Design review: a minibinder against a DUF732 domain-containing protein

The target is a DUF732 domain-containing protein from Frankiaceae, possibly one domain of it, and the binder is an 89-residue minibinder.

Target sequence: MPASPTADSGDAADTGDAADTSTYVSQFRRQFPDLAEGKTDAQILSDGEADCSDMAASWKMVTPSMGQRYSLGSSTADQAVLYNIALLDMFALCPAR

Starting binder, the first baseline: VNEKNFEIVELIAKVQKDLLAGDFSKIDEYKRQIADIIKEMSKKEKEELFKFLFRGPRAELAKSGLSPADRRYLKLFIKFLEELEAAVN

A model of the two together, with the target as the first chain:
Amino acid sequence: MPASPTADSGDAADTGDAADTSTYVSQFRRQFPDLAEGKTDAQILSDGEADCSDMAASWKMVTPSMGQRYSLGSSTADQAVLYNIALLDMFALCPAR
Amino acid sequence: VNEKNFEIVELIAKVQKDLLAGDFSKIDEYKRQIADIIKEMSKKEKEELFKFLFRGPRAELAKSGLSPADRRYLKLFIKFLEELEAAVN
Repeated sequence: MPASPTADSGDAADTGDAADTSTYVSQFRRQFPDLAEGKTDAQILSDGEADCSDMAASWKMVTPSMGQRYSLGSSTADQAVLYNIALLDMFALCPAR
Repeated sequence: VNEKNFEIVELIAKVQKDLLAGDFSKIDEYKRQIADIIKEMSKKEKEELFKFLFRGPRAELAKSGLSPADRRYLKLFIKFLEELEAAVN
């Protein structure tokens, strides 16, 4: 399938909100290309915001909801990917605390 | 400054990949690179970062039903994080 027609970036128009959503999305695509495949920027952002909510609610870094969201399981390789997603979320997207 | 934080994520991913593969040859170099970035953080920022870095793998290690391979990986990664913390404090 071709790329989504909304994949053109309005990122430059986002003027440095504290989260800097354009940077989060570009870093997600750079670091997790297999997980980003076929997703729009809005989907990537929505998934990341859901990760932030899960981590805040549970005080856990990697939650079962994150595994379901990214279709990753309990293997060491899958958990390592989820841990790295959570790190990116915390550095680039999630509000402090 | 914020771009260096993304390098931490990339470097940790490399550590995890190499530990999973049993390749320890580059781990000390990755540790030094990550430590150099973290050393520029304030004491409060370092404390918050390491609470976050340890939270996941320690919680996973405490779970029942881990395979021997998962347990071994988690212990190696936690040891890496402990050595990283010592290097920046």

The structures, and every effect on binding reported here, come from computation and not from any experiment.

1. The first design combined N5K, E60Q, K75E and F77Y. In the baseline, N5 on helix 1 packed on the target's F91, E60 at the end of helix 3 only grazed Q79, K75 on helix 4 had no steady contact, and F77 on helix 4 packed on Y83. When introduced into this binder, the four mutations were predicted to have essentially no effect on binding, and the baseline stayed as it was. K5 kept F91 and Q60 packed properly on Q79, but Y77 lost Y83. These small gains and losses may simply have offset one another.

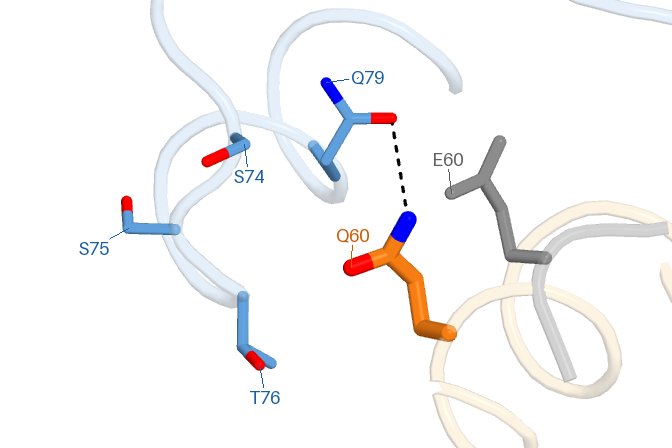
Close-up of E60Q, with the old side chain in gray, the new one in orange and the target's S74, S75, T76 and Q79 in blue. In every panel, a dashed line is a polar contact in that particular model; the text counts only contacts that most of the models share.

2. The next design combined N5K, L20M, E29D and P57A. L20, late in helix 1, only brushed the target's T76; E29 on helix 2 touched nothing; P57 on helix 3 packed on Y83. In terms of predicted binding, this set was an improvement over the baseline. M20 packed on T76 and A77, K5 held F91, and A57 kept only a light touch on Y83. Methionine's longer, flexible side chain probably helped it reach this patch, though the gain belongs to the set. All four mutations were carried into the new baseline.

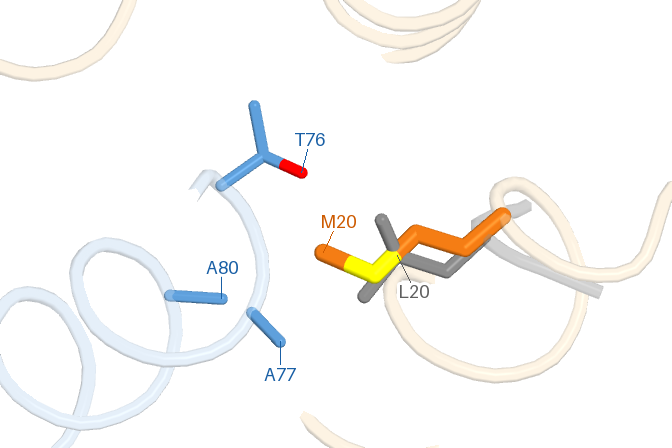
Close-up of L20M beside the target's T76, A77 and A80.

3. F6Q, I8F, G56V and E60T were then made together. F6 on helix 1 packed on the target's T23, Q27, L88, F91 and A92, and its backbone hydrogen-bonded to Q31. I8 packed on F91, G56 on helix 3 lay lightly against M61 and Y83, and E60 packed on Q79. Compared with the baseline, the set produced far looser predicted binding. The model no longer placed the binder reliably, so no new contacts can be read. Putting a polar glutamine where F6 had sat among greasy residues is a likely contributor.

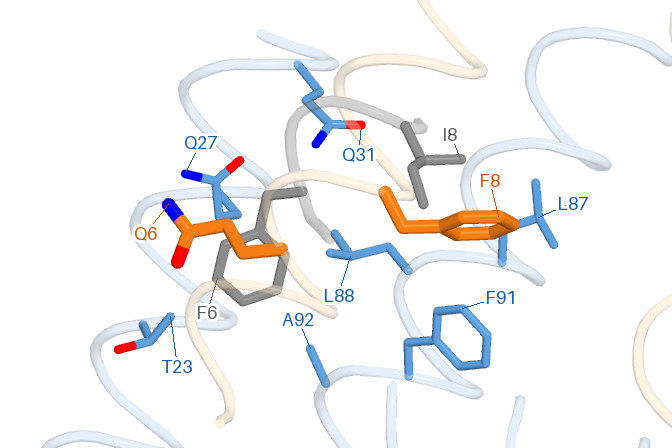
Close-up of F6Q and I8F with the target's T23, Q27, Q31, L87, L88, F91 and A92.

4. K5E, L53R, G56S and K75E followed. K5 packed on the target's F91, while L53 on helix 3 packed on Y83 and L87 and made a backbone hydrogen bond to Y83. G56 sat lightly by M61 and Y83, and K75 was free of the target. With these mutations, predicted binding weakened severely. R53 hydrogen-bonded to the backbone of Y83 and touched M61 but lost L87, and S56 hydrogen-bonded to the backbone of M61. The new polar contacts apparently did not repay the cost of placing a charge where a greasy leucine had been.

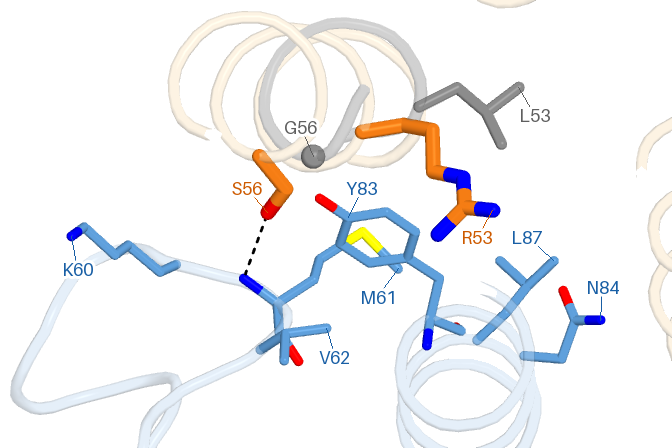
Close-up of L53R and G56S with the target's K60, M61, V62, Y83, N84 and L87.

5. The next set was E10P, L49R, A57T and K63R. E10 on helix 1 formed a salt bridge with the target's R30 and packed on Q31; L49 on helix 3 packed on F91; A57 grazed Y83; K63, in a loop, hydrogen-bonded to Q79. When introduced into this binder, the set was predicted to impair binding. R49 held F91 and added M90, and T57 hydrogen-bonded to Y83, but R63 lost its contact. P10 could not pair with R30, a likely cost even though the binder's E7 took up a salt bridge there.

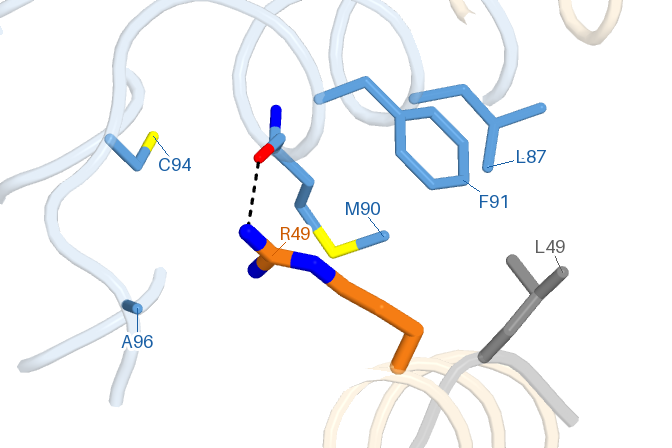
Close-up of L49R with the target's L87, M90, F91, C94 and A96.

6. F52L, R55M, D70E and Y73K came next. F52 on helix 3 packed on the target's M55, M61, A86, L87 and M90, and R55 lightly touched W59. On helix 4, D70 hydrogen-bonded to T76 and packed on it, and Y73 packed on it too. In terms of predicted binding, the set was a large step backward from the baseline. L52 kept only M90, K73 lost T76, and E70 kept its hydrogen bond but not its packing. M55 gained W59 and K60. Losing two aromatic rings at once probably outweighed that gain.

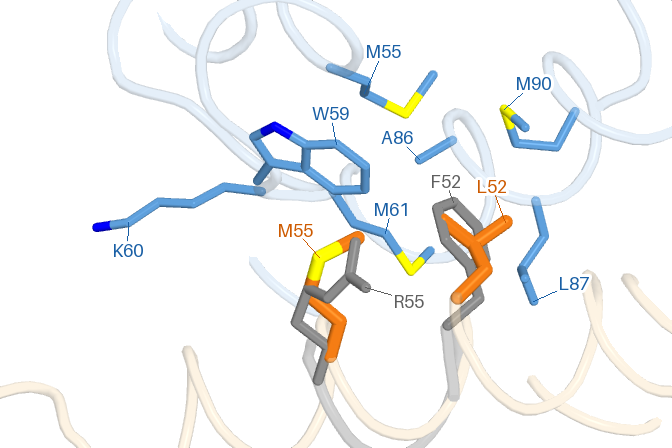
Close-up of F52L and R55M with the target's M55, W59, K60, M61, A86, L87 and M90.

7. This design carried F6Y, L49N, R55V and E60D. F6 filled its pocket of T23, Q27, L88, F91 and A92 on the target, L49 packed on F91, R55 brushed W59, and E60 packed on Q79. Compared with the baseline, the set produced far looser predicted binding. Y6 kept T23, Q27, A92 and the backbone hydrogen bond to Q31 but lost L88 and F91. N49 still met F91, V55 touched nothing, and D60 barely reached Q79. Tyrosine and asparagine both brought polar groups to greasy surroundings, which may explain part of the loss.

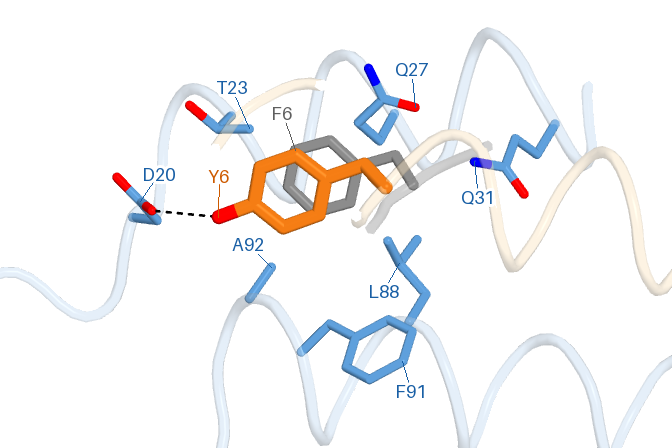
Close-up of F6Y with the target's D20, T23, Q27, Q31, L88, F91 and A92.

8. F6M, I12V, L53V and D70Y were tested together. F6 sat in the same pocket, I12 on helix 1 lightly touched the target's Y83, N84 and L87, L53 packed on Y83 and L87, and D70 was bonded to T76. With these mutations, predicted binding weakened. M6 kept Q27, L88, F91 and A92 but lost T23 and the backbone bond to Q31. V12 packed on L87, V53 traded L87 for M61, and Y70 packed on T76 and Q79 without the hydrogen bond. Methionine is greasy but has no ring, so it may have filled the pocket less well.

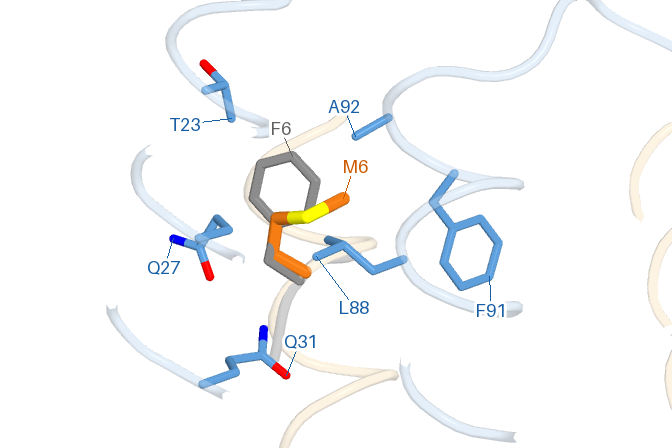
Close-up of F6M with the target's T23, Q27, Q31, L88, F91 and A92.

9. Q16N, F52L, E60L and Y73Q followed. Q16 on helix 1 packed on the target's A80 and hydrogen-bonded to N84; F52 covered M55, M61, A86, L87 and M90; E60 packed on Q79; Y73 packed on T76. When introduced into this binder, the set was predicted to impair binding badly. N16 kept its hydrogen bond but lost A80. L52 gained F91 but lost M55 and A86, L60 moved to V62 and Y83, and Q73 scarcely touched T76. The shorter side chains at 16 and 52 probably covered less of the target.

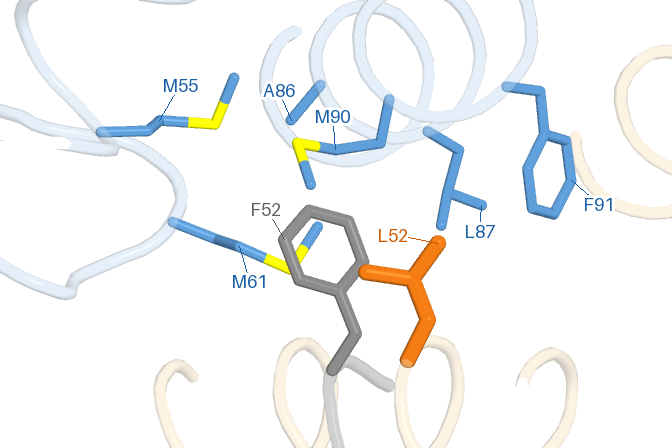
Close-up of F52L with the target's M55, M61, A86, L87, M90 and F91.

10. The next four were K5E, F6A, F52Y and A57M. K5 packed on the target's F91, F6 and F52 filled their greasy sites, and A57 grazed Y83. In terms of predicted binding, the set was a step backward from the baseline. E5 kept F91 and M57 packed on Y83, but A6 retained only Q27 and the backbone hydrogen bond to Q31, and Y52 only M61 and M90. The binder's V1 picked up F91 and A92. Alanine is probably too small to fill the space phenylalanine had occupied.

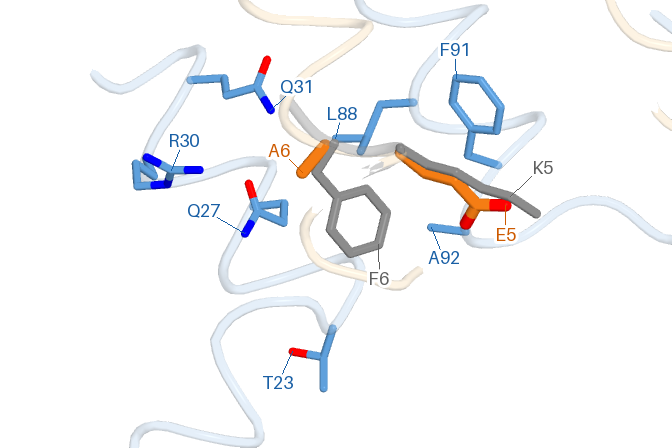
Close-up of F6A and K5E with the target's T23, Q27, R30, Q31, L88, F91 and A92.

11. V9Y, G56R, E60D and D70E were combined next. V9 on helix 1 packed on the target's Q31, N84, L87, L88 and F91; G56 lay close to M61 and Y83; E60 packed on Q79; D70 hydrogen-bonded to T76. Compared with the baseline, the set produced far looser predicted binding. The binder's placement became too uncertain to describe any new contact. Much larger side chains at 9 and 56, both close to the target, may have been hard to accommodate.

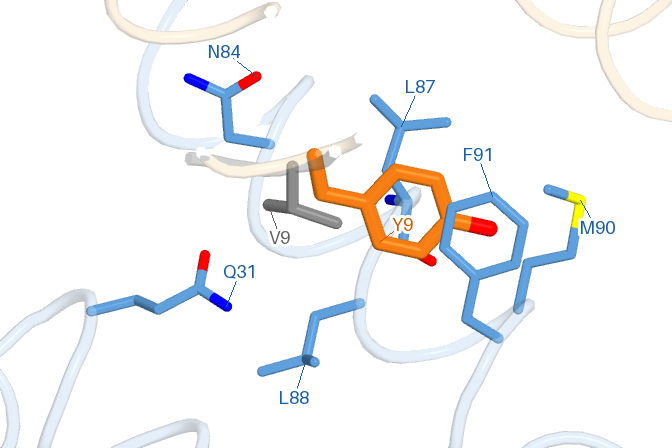
Close-up of V9Y, laid onto the earlier design's pose, with the target's Q31, N84, L87, L88, M90 and F91.

12. A13S, Q16V, E60S and D70T were made together. A13 on helix 1 touched the target's N84 lightly, Q16 packed on A80 and hydrogen-bonded to N84, E60 packed on Q79, and D70 was bonded to T76. With these mutations, predicted binding weakened severely, and the modelled pose was again unreliable. Valine's side chain cannot form the hydrogen bond that Q16 made, which is one plausible loss among several.

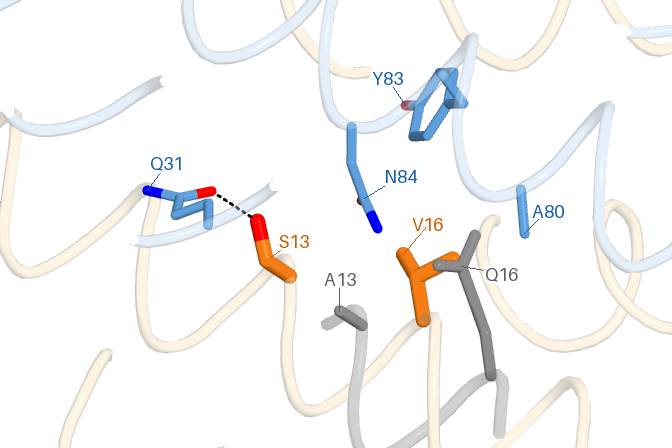
Close-up of Q16V and A13S with the target's Q31, A80, Y83 and N84.

13. This set was F6W, E60D, D70E and L81S. F6 occupied its pocket, E60 packed on the target's Q79, D70 held T76, and L81 on helix 4 barely met Y83. When introduced into this binder, the mutations were predicted to impair binding greatly. No trustworthy arrangement emerged, so the contacts cannot explain the loss. Tryptophan may simply be too large for the site.

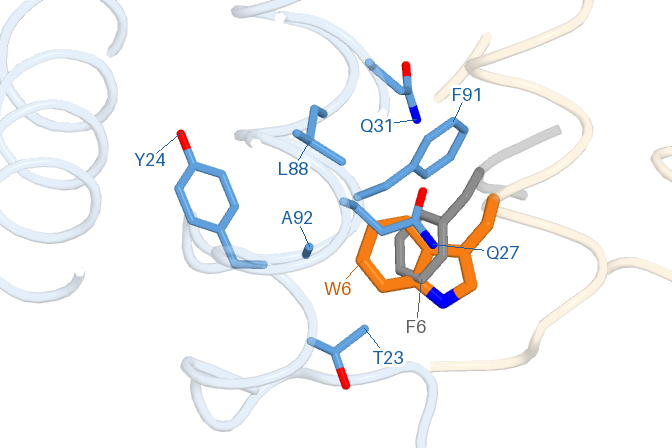
Close-up of F6W with the target's T23, Y24, Q27, Q31, L88, F91 and A92.

14. Four helix 1 mutations came next: E10N, I12L, Q16M and M20Y. E10 formed the salt bridge with the target's R30, I12 made light contacts, Q16 packed on A80 and hydrogen-bonded to N84, and M20 packed on T76 and A77. In terms of predicted binding, the set was a large step backward from the baseline. N10 lost R30, and Y20 lost A77. M16 packed on A80, Y83 and N84 but gave up the hydrogen bond. Loss of the charge pair with R30 is a likely contributor.

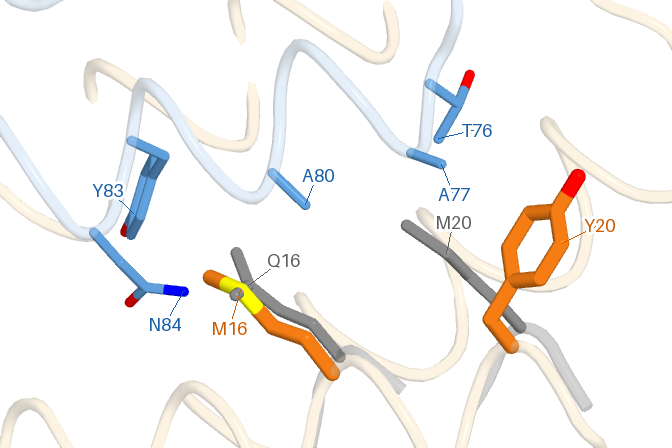
Close-up of Q16M and M20Y with the target's T76, A77, A80, Y83 and N84.

15. V1S, N2M, R55Q and E60Q were then introduced. V1 and N2, at the binder's start, had no steady contact; R55 barely touched the target's W59; E60 packed on Q79. Compared with the baseline, the set produced tighter predicted binding. Q55 packed on K60 and hydrogen-bonded to the backbone of M61, Q60 kept Q79, M2 brushed F91 and A92, and F52 now reached W59. Replacing R55 also removed a positive charge near K60, which may have helped. All four mutations joined the baseline.

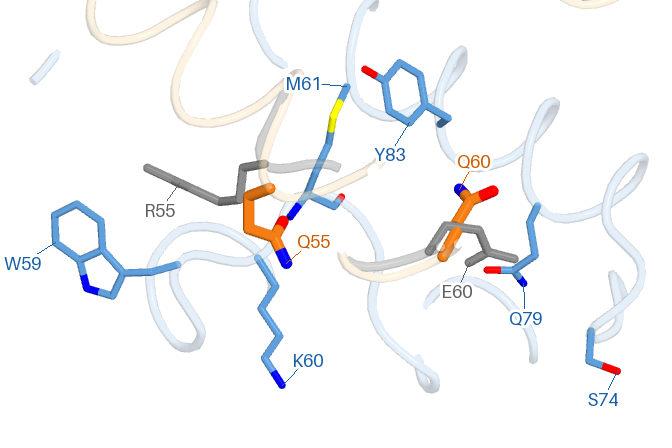
Close-up of R55Q and E60Q with the target's W59, K60, M61, S74, Q79 and Y83.

16. F52I, G56F, A57Y and F77V were made on that new baseline. F52 packed on the target's W59, K60, M61, M90 and R97, G56 and A57 lay lightly against the surface, and F77 packed on Y83. With these mutations, predicted binding weakened. I52 lost W59, K60 and M61. F56 packed on V62, Y83, A86, L87 and M90, and Y57 on L87, but L53 lost its backbone bond to Y83, Q55 lost both its contacts, and V77 lost Y83. The bulk added at 56 and 57 may have disturbed its neighbors.

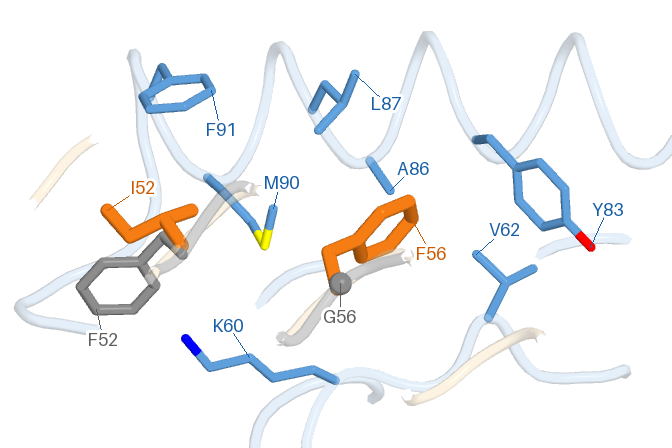
Close-up of F52I and G56F, with the old binder laid onto the new pose and the target's K60, V62, Y83, A86, L87, M90 and F91.

The best design overall was the fifteenth, carrying V1S, N2M, N5K, L20M, E29D, R55Q, P57A and E60Q. Its predicted binding was far better than the starting binder's.

Final binder: SMEKKFEIVELIAKVQKDLMAGDFSKIDDYKRQIADIIKEMSKKEKEELFKFLFQGARAQLAKSGLSPADRRYLKLFIKFLEELEAAVN

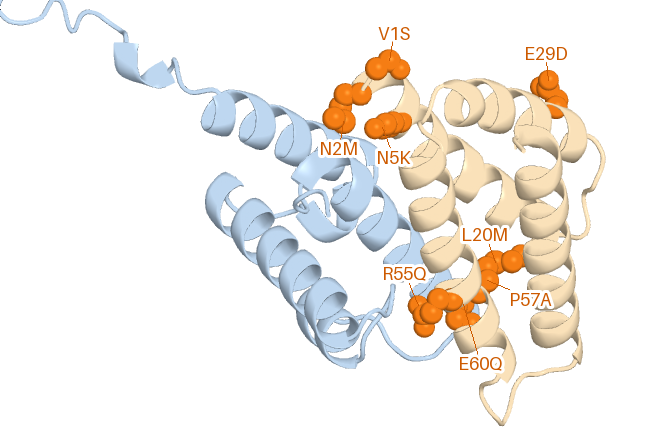
The whole final complex, with the target in pale blue, the binder in pale orange and the side chains that differ from the start as orange spheres.

What this target wants, according to the predictions, is a greasy, well-fitted face on helices 1 and 3 with a few polar contacts around it. Binder position 6 favored phenylalanine: designs with Q, Y, M, A or W there all fell back. Position 52 also favored phenylalanine over L, Y or I. Leucine was favored at 49 and 53, and valine at 9, where only tyrosine was tried. Every one of these changes came with others, so the individual costs remain unproven.

Around that core, the predictions favored glutamate at 10 to pair with the target's R30, glutamine at 16 to reach N84, and aspartate at 70 and tyrosine at 73 to meet T76. Methionine at 20 and glutamine at 55 and 60 appeared in improved designs, though none was tested alone. Position 56 is best left as glycine, since V, S, R and F all came in weaker designs, and alanine at 57 fared better than T, M or Y.

The things to avoid are polar or charged side chains in the greasy core, extra bulk where helix 3 runs close to the target, and trading away the R30 or N84 contacts. A new contact alone is a poor guide: several weakened designs gained some.